# Shaping a nanobody against a Wenyingzhuangia glyoxalase

A phenylalanine sits on a loop between helices, with a second phenylalanine nearby and several charged side chains around them. This site belongs to a glyoxalase from Wenyingzhuangia, shown here as what may be a single domain, and the binder is a nanobody. Every structure and binding effect described here is predicted by computation, and none is measured.

Target sequence: MQNKQSLRPVITTAEINEHTSATEKFQNTVLRPVIKMQHHIIIALFNSYLKHSDFDINTLEKDKRMEFLKTVVSRNQHMRNQYVGIVSGMFTDEEFDHYLTNPAEYGRRIIQIIGQRLQDSY

Starting nanobody: QVQLQESGGGLVQPGGSLRLSCAASGDISSILLLGWYRQSPGKQRELVATILRGGSTYHVYSVKGRFTISRENAKNAWYLQMNSLKPEDTGVYYCHAIQPVYPGSWGQGTQVTVSS

Predicted starting complex, target first:
Amino acid sequence: MQNKQSLRPVITTAEINEHTSATEKFQNTVLRPVIKMQHHIIIALFNSYLKHSDFDINTLEKDKRMEFLKTVVSRNQHMRNQYVGIVSGMFTDEEFDHYLTNPAEYGRRIIQIIGQRLQDSY
Amino acid sequence: QVQLQESGGGLVQPGGSLRLSCAASGDISSILLLGWYRQSPGKQRELVATILRGGSTYHVYSVKGRFTISRENAKNAWYLQMNSLKPEDTGVYYCHAIQPVYPGSWGQGTQVTVSS
């Protein structure tokens, strides 16, 4: 049985050094890999929202799609809570304990990363 | 939920103008995007224009420059100003609101007929 960490993709774009804050280190070593691992579920949830809202996002031109995605992610508290759960549910116990030291900040960072991922996917 | 009621449709000659209104009641502050759609005889309902909560607008190519979507915050109403109307614009026009939880809300529609 693989542990949660072994399921994660390798992320090589993040810089980690002795001057990286604990918050930024957690973001780059935990949040980004977990979000990438959960990519298909993140997209599936957003697609379900669009379908049940009876809205075809492809009718918008790209810059308007980006603005719509930002609006939904910033204003839809129900969806934001679902995304935080999808991501944090994949943390180890130690990682979750760390998340709980600053859950508002880490929650906000989760949503920022997911928001960019949604914009890149539509 | 929100409830939507369209008004302002009618019979108009080609080249004429109409202003459609979409009045909203209920949980209006939850609306993230409002769109105008139209359904021409024998065709599927199609998007015409949208306006985001932040005020940004989008118009499909076939109406760009002729139609303008807008919002009047004080009246909780949205509008579609339709200028230079063509027979091809004939159809039932609907407003549609997207909210954080689904389903979205549709109005009942208002008929626009462009004919000499």

Numbering runs sequentially along each chain and follows no antibody scheme. All mutations are in the nanobody, whose binding loops are CDR1, CDR2 and CDR3. Each variant is made from the best design so far, called the template, and compared with it.

## The rim and the aromatic patch

Would one anticipate the Y58F/P100W variant to bind less well than the template?

Prediction: Yes, weaker binding is anticipated. Binder Tyr58, in CDR2, hydrogen-bonds to the backbone of target Thr59. Phenylalanine lies along the same rim but lacks the hydroxyl for that bond. In CDR3, Trp100 only repeats proline's contacts with target Asn76. The missing bond is a plausible cost, though either mutation could be responsible.

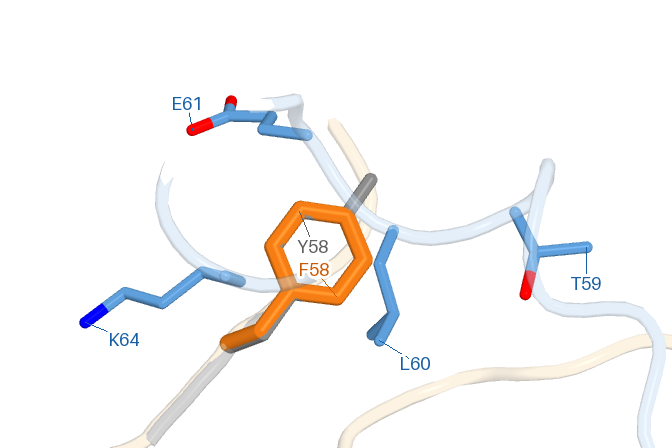
Y58F beside target Thr59, Leu60, Glu61 and Lys64, with the old side chain gray, the new one orange and target residues blue. Throughout, dashed lines are the polar contacts of just the one model drawn; a bond that most other predictions lack is treated as absent in the text.

Is the L33R/I98Q variant likely to gain or lose affinity?

Prediction: Likely to lose a great deal. In the template, binder Leu33 in CDR1 and Ile98 in CDR3 both rest against target Phe55 and Phe68. The variant has no reliable modelled position on the target. Charged and polar groups probably suit this greasy patch poorly, since burying them costs their bonds to water.

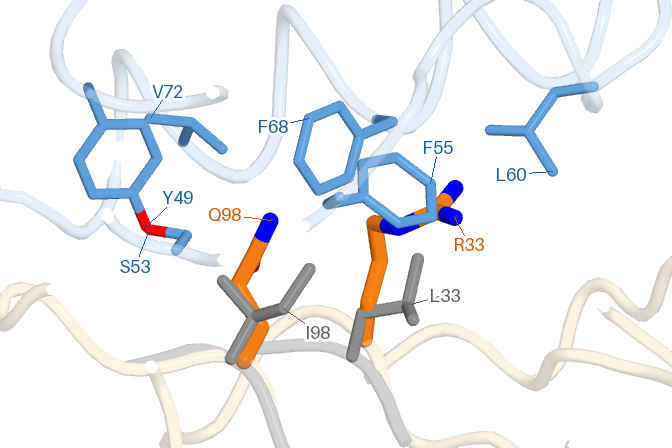
L33R and I98Q laid onto the template's pose, near target Tyr49, Phe55 and Phe68.

Is L52E with Y58L likely to harm binding?

Prediction: Yes, likely harmful. Binder Leu52 lies against target Glu67 and Phe68, whereas glutamate touches target Leu60 and Lys64, perhaps shifted by Glu67's like charge. Binder Leu58 only touches target Thr59, with no hydrogen bond. CDR1 also loses its hold on target Phe68, Val72 and Arg75, so the disturbance spreads beyond the mutated positions.

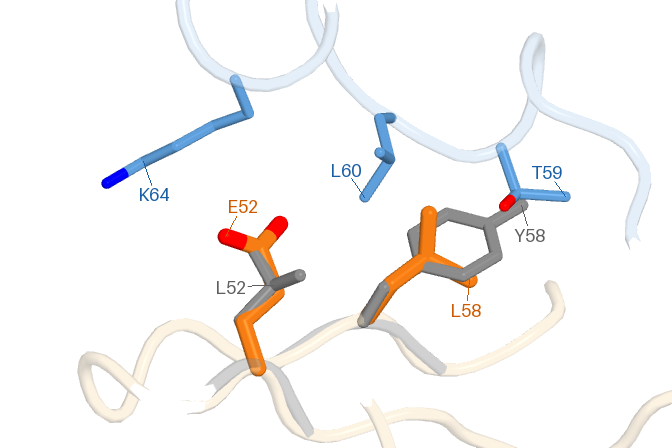
L52E and Y58L near target Thr59, Leu60 and Lys64, with the old binder laid onto the new pose.

## Around target Arg75 and Asn76

Is the R53Y/Y58N variant a weaker or stronger partner for the target?

Prediction: Stronger, it appears. Binder Arg53, in CDR2, holds a positive charge close to target Arg75. Tyrosine removes that clash of charges, hydrogen-bonds to Arg75 and also touches target Thr71. Binder Asn58 trades the bond to target Thr59's backbone for one to Glu61's. Relief of repulsion is a reasonable explanation, but both mutations may contribute. This variant becomes the template.

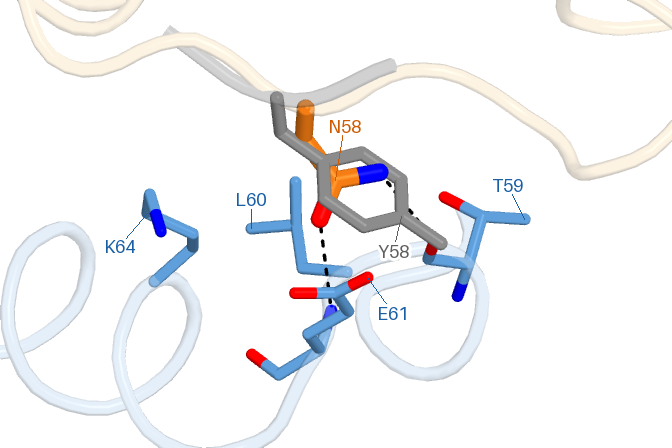
Y58N beside target Thr59, Leu60, Glu61 and Lys64.

Would one anticipate the L32W/G104L variant to bind less well than the template?

Prediction: Yes, far weaker binding is anticipated. Binder Leu32 fits against target Thr71, Val72 and Arg75, while Gly104 in CDR3 grazes target His52 and Ser53. Both replacements add considerable bulk, and no dependable binding arrangement emerges. Crowding at either position could be the cause.

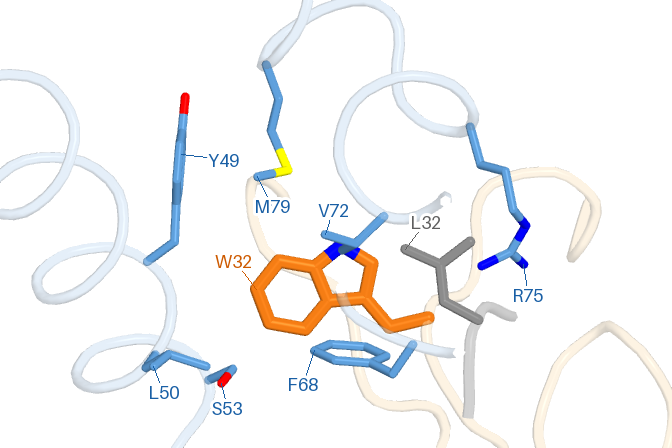
L32W with target residues including Phe68, Val72 and Arg75.

Is the Y53L/S56T variant likely to gain or lose affinity?

Prediction: Likely neither; affinity probably holds. Binder Leu53 still leans on target Arg75 but gives up tyrosine's hydrogen bond. In CDR2, Thr56 keeps serine's bond to target Glu67. This suggests that being uncharged matters more at position 53 than bonding to Arg75, although small gains elsewhere may mask a cost. The template stays.

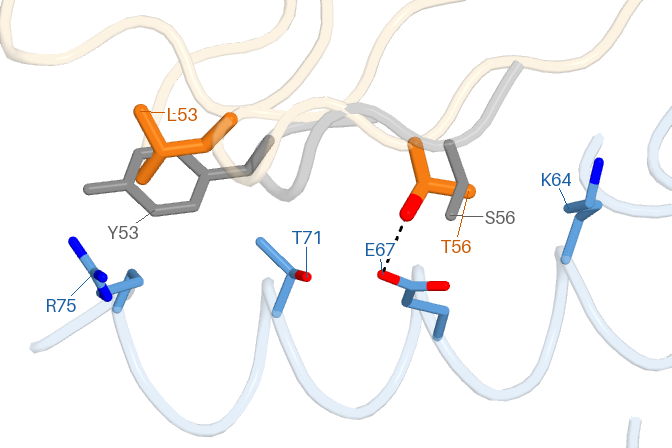
Y53L and S56T beside target Lys64, Glu67, Thr71 and Arg75.

Is G54K with P100L likely to harm binding?

Prediction: Yes, likely harmful. Binder Lys54, like the glycine before it, hardly reaches target Glu67 and forms no salt bridge. Binder Leu100 keeps the backbone bond to target Asn76 and adds contact with Arg75. The contacts do not clearly explain the loss. Replacing a glycine or a proline may strain a loop.

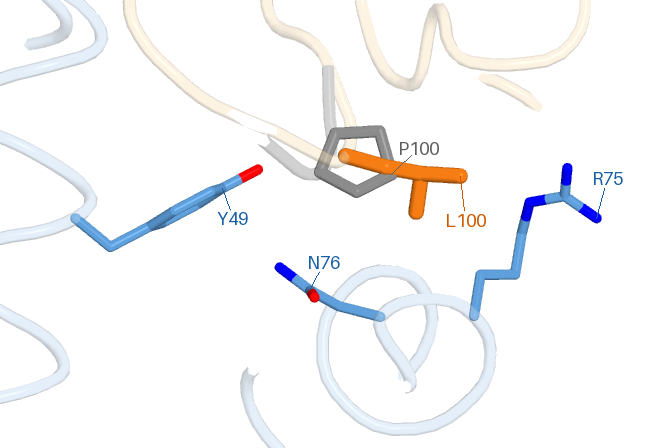
P100L near target Tyr49, Arg75 and Asn76.

## The aromatic patch and its borders

Is the L33W/I98M variant a weaker or stronger partner for the target?

Prediction: Much weaker, it appears. Both new side chains are hydrophobic, like the binder leucine and isoleucine they replace against target Phe55 and Phe68, yet the model cannot place the variant with confidence. Shape probably matters here too, as tryptophan is much wider and methionine longer and more flexible.

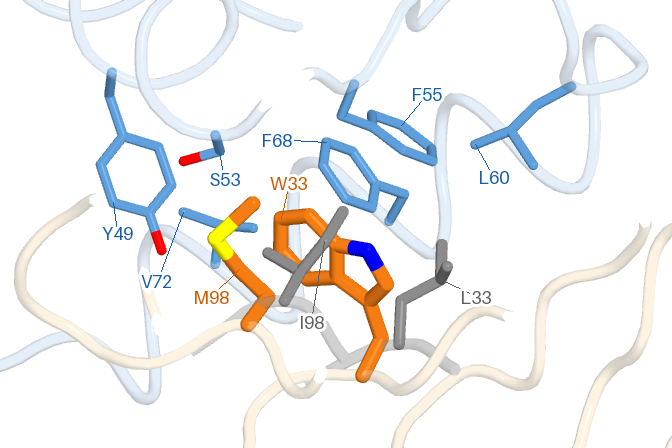
L33W and I98M with target residues including Tyr49, Phe55 and Phe68.

Would one anticipate the N58Y/Y102V variant to bind less well than the template?

Prediction: No, comparable binding is anticipated. Binder Tyr58 regains its bond to the backbone of target Thr59, replacing asparagine's bond to Glu61. In CDR3, Val102 touches target Tyr49, His52 and Ser53, where tyrosine meets only His52. A salt bridge from binder Lys64 to target Glu61 is lost. The changes may offset each other, and neither mutation is kept.

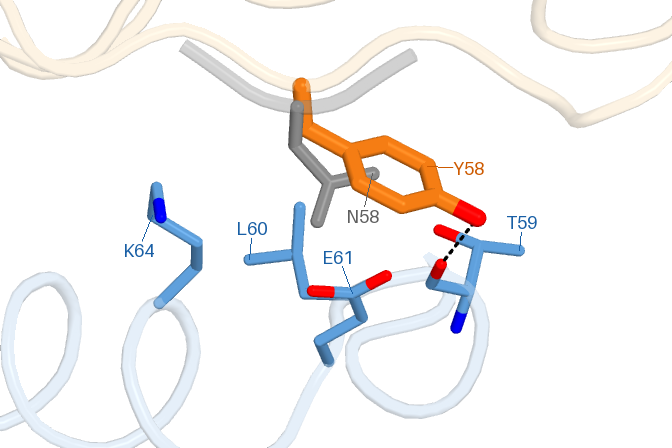
N58Y beside target Thr59, Leu60, Glu61 and Lys64.

Is the I98S/P100M variant likely to gain or lose affinity?

Prediction: Likely to lose heavily. The model finds no convincing way to seat it. Serine is probably too small and polar to cover target Tyr49, Phe55 and Phe68 as binder Ile98 does. Methionine, replacing the proline beside target Asn76, may add to the damage.

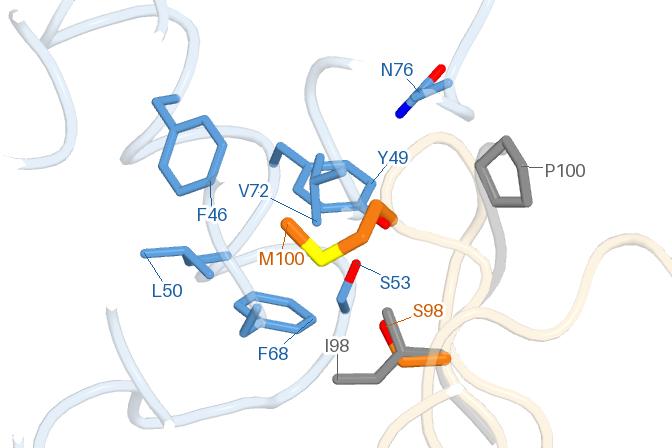
I98S and P100M laid onto the template's pose, near target Tyr49, Phe68 and Asn76.

Is N58Q with P100A likely to harm binding?

Prediction: No, likely beneficial. Binder Gln58, one carbon longer than asparagine, hydrogen-bonds to the backbones of both target Thr59 and Glu61. Binder Ala100 preserves proline's contacts with target Asn76. The double bond partner on the rim may account for the gain, which comes despite losing the salt bridge from binder Lys64, but alanine's share is unknown. Both mutations enter the template.

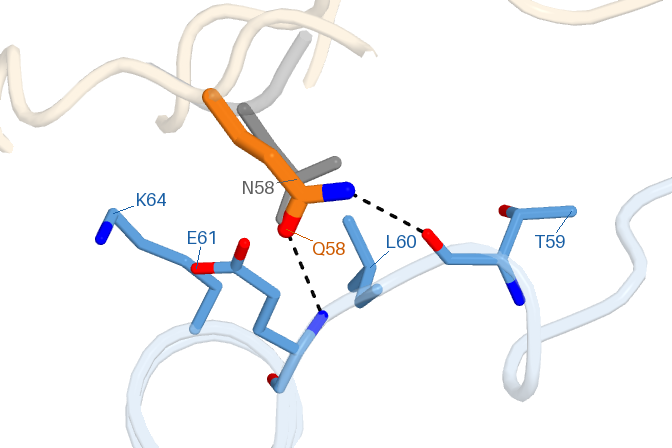
N58Q beside target Thr59, Leu60, Glu61 and Lys64.

Is the I98V/V101G variant a weaker or stronger partner for the target?

Prediction: Stronger, it appears. Binder Val98 touches target Ser53, Phe55 and Phe68, just as isoleucine does in the template. Binder Val101 has no lasting target contact, and glycine only brushes target Asn76, while binder Ala100 loses its backbone bond to that residue. The contacts leave the gain unexplained, though a trimmer CDR3 may settle more easily. This variant becomes the template.

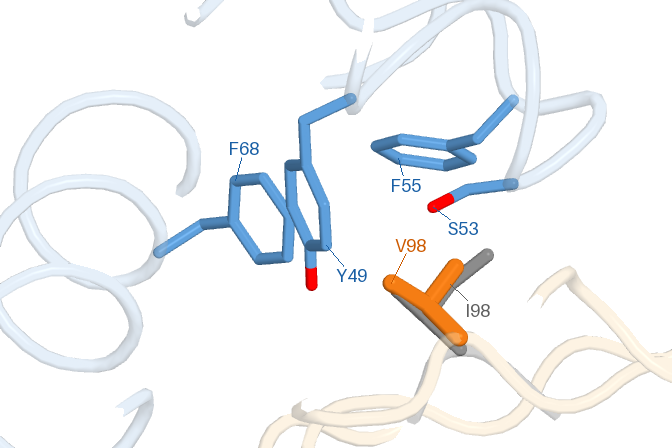
I98V against target Tyr49, Ser53, Phe55 and Phe68.

## The ends of CDR3 and the CDR2 face

Would one anticipate the H96Y/G104S variant to bind less well than the template?

Prediction: Yes, far weaker binding is anticipated. Binder His96 hydrogen-bonds to the backbone of target Ser53, whereas tyrosine drops that bond and leans on target Phe55. Serine at binder position 104 moves glycine's backbone pairing from target His52 to Ser53. Binder Trp106, in the framework, also loses its bond to target Asp54. The new contacts apparently cannot replace the original network.

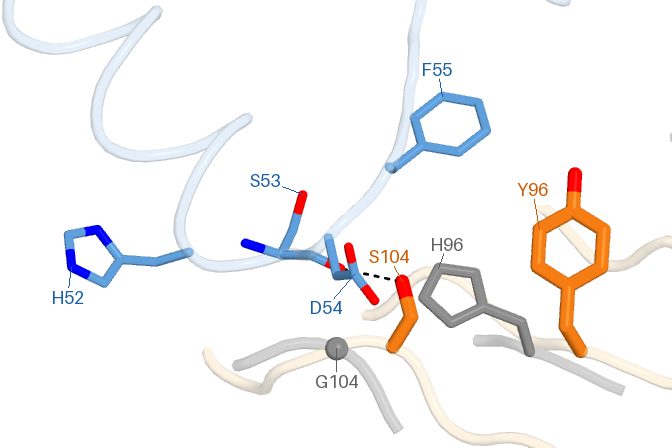
H96Y and G104S beside target His52, Ser53, Asp54 and Phe55.

Is the S56L/G101Q variant likely to gain or lose affinity?

Prediction: Likely neither; affinity probably holds. Binder Leu56 touches target Glu67 without serine's hydrogen bond. Binder Gln101 only skims target Asn76, Gln77 and His78, and binder Ala100 recovers its backbone bond to Asn76. Both mutated positions seem tolerant, unless their effects cancel. The template stays.

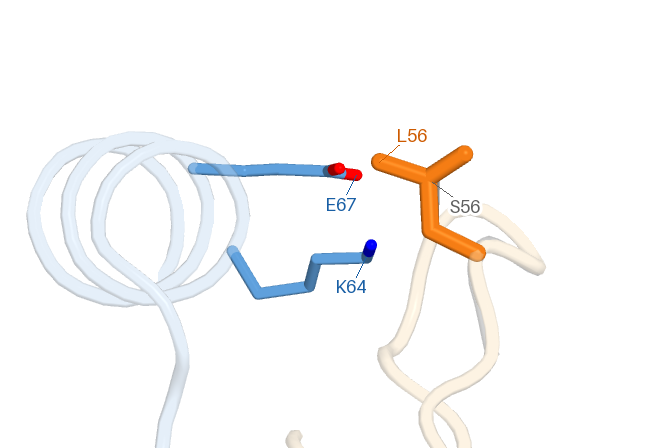
S56L beside target Lys64 and Glu67.

Is L52Y with Q58W likely to harm binding?

Prediction: Yes, likely very harmful. Tyrosine at binder position 52 reaches target Leu60 but loses leucine's contact with Phe68. Binder Trp58 merely touches target Glu61, and both of glutamine's backbone bonds disappear. The large rings probably fit poorly along this face.

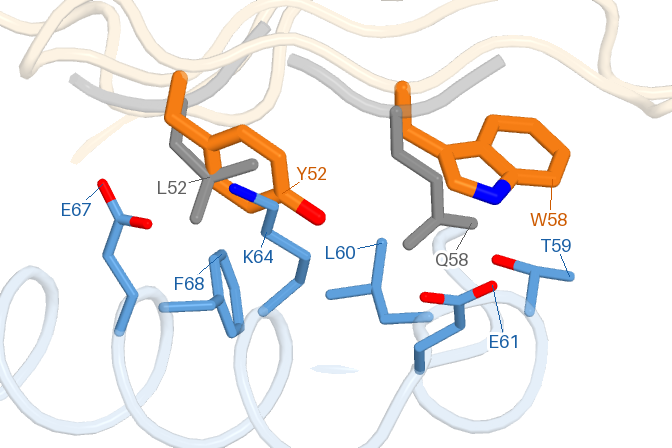
L52Y and Q58W near target Thr59, Leu60, Glu61, Lys64, Glu67 and Phe68.

Is the V98L/G104S variant a weaker or stronger partner for the target?

Prediction: Weaker, it appears. Binder Leu98 keeps valine's contacts with target Phe55 and Phe68 but not Ser53. Binder Ser104 bonds to the backbones of target Ser53 and Asp54 in place of His52. Meanwhile, binder His96 and Gln99 lose their bonds to target Ser53 and Tyr49. Either mutation could be nudging CDR3 out of place.

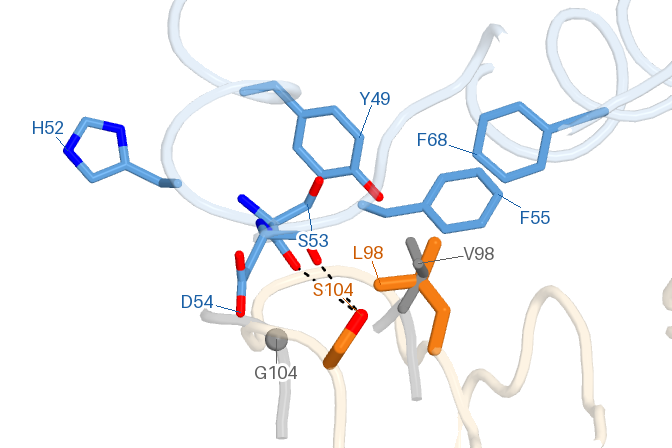
V98L and G104S near target Tyr49, His52, Ser53, Asp54, Phe55 and Phe68.

## What the target wants

The best design overall carries R53Y, Y58Q, I98V, P100A and V101G. It has a confidently modelled interface and is predicted to bind far better than the starting nanobody.

Final nanobody: QVQLQESGGGLVQPGGSLRLSCAASGDISSILLLGWYRQSPGKQRELVATILYGGSTQHVYSVKGRFTISRENAKNAWYLQMNSLKPEDTGVYYCHAVQAGYPGSWGQGTQVTVSS

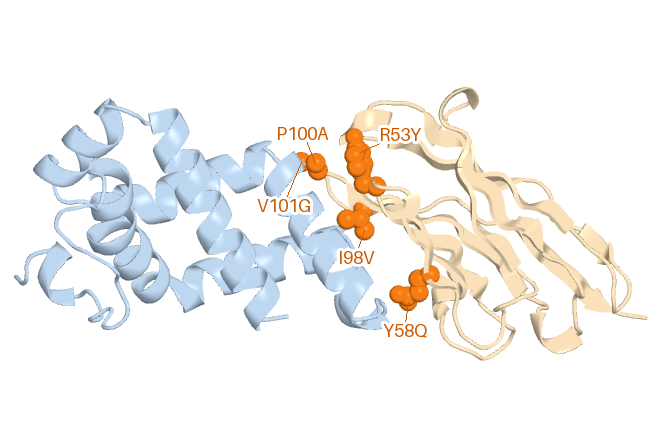
The final complex, with the target pale blue, the binder pale orange and side chains that differ from the start as orange spheres.

Because the mutations come in pairs, the preferences at single positions are inferences. The predictions favor compact hydrophobic side chains over target Phe55, Phe68 and Val72: leucine at binder positions 32, 33 and 52, and valine or isoleucine at 98. Variants with charged, polar or bulkier replacements there all fare worse.

On the rim, they favor a side chain at binder position 58 that hydrogen-bonds to the backbone of target Thr59 or Glu61, ideally both, as glutamine does. Opposite target Arg75, they favor an uncharged residue at binder position 53, such as tyrosine or leucine, over arginine.

In CDR3, they favor alanine or proline at 100 and glycine at 104, and disfavor larger side chains at either. Binder His96, Gln99 and Trp106 appear worth keeping for their bonds to target Ser53, Tyr49 and Asp54, while binder positions 56, 101 and 102 seem to allow more freedom.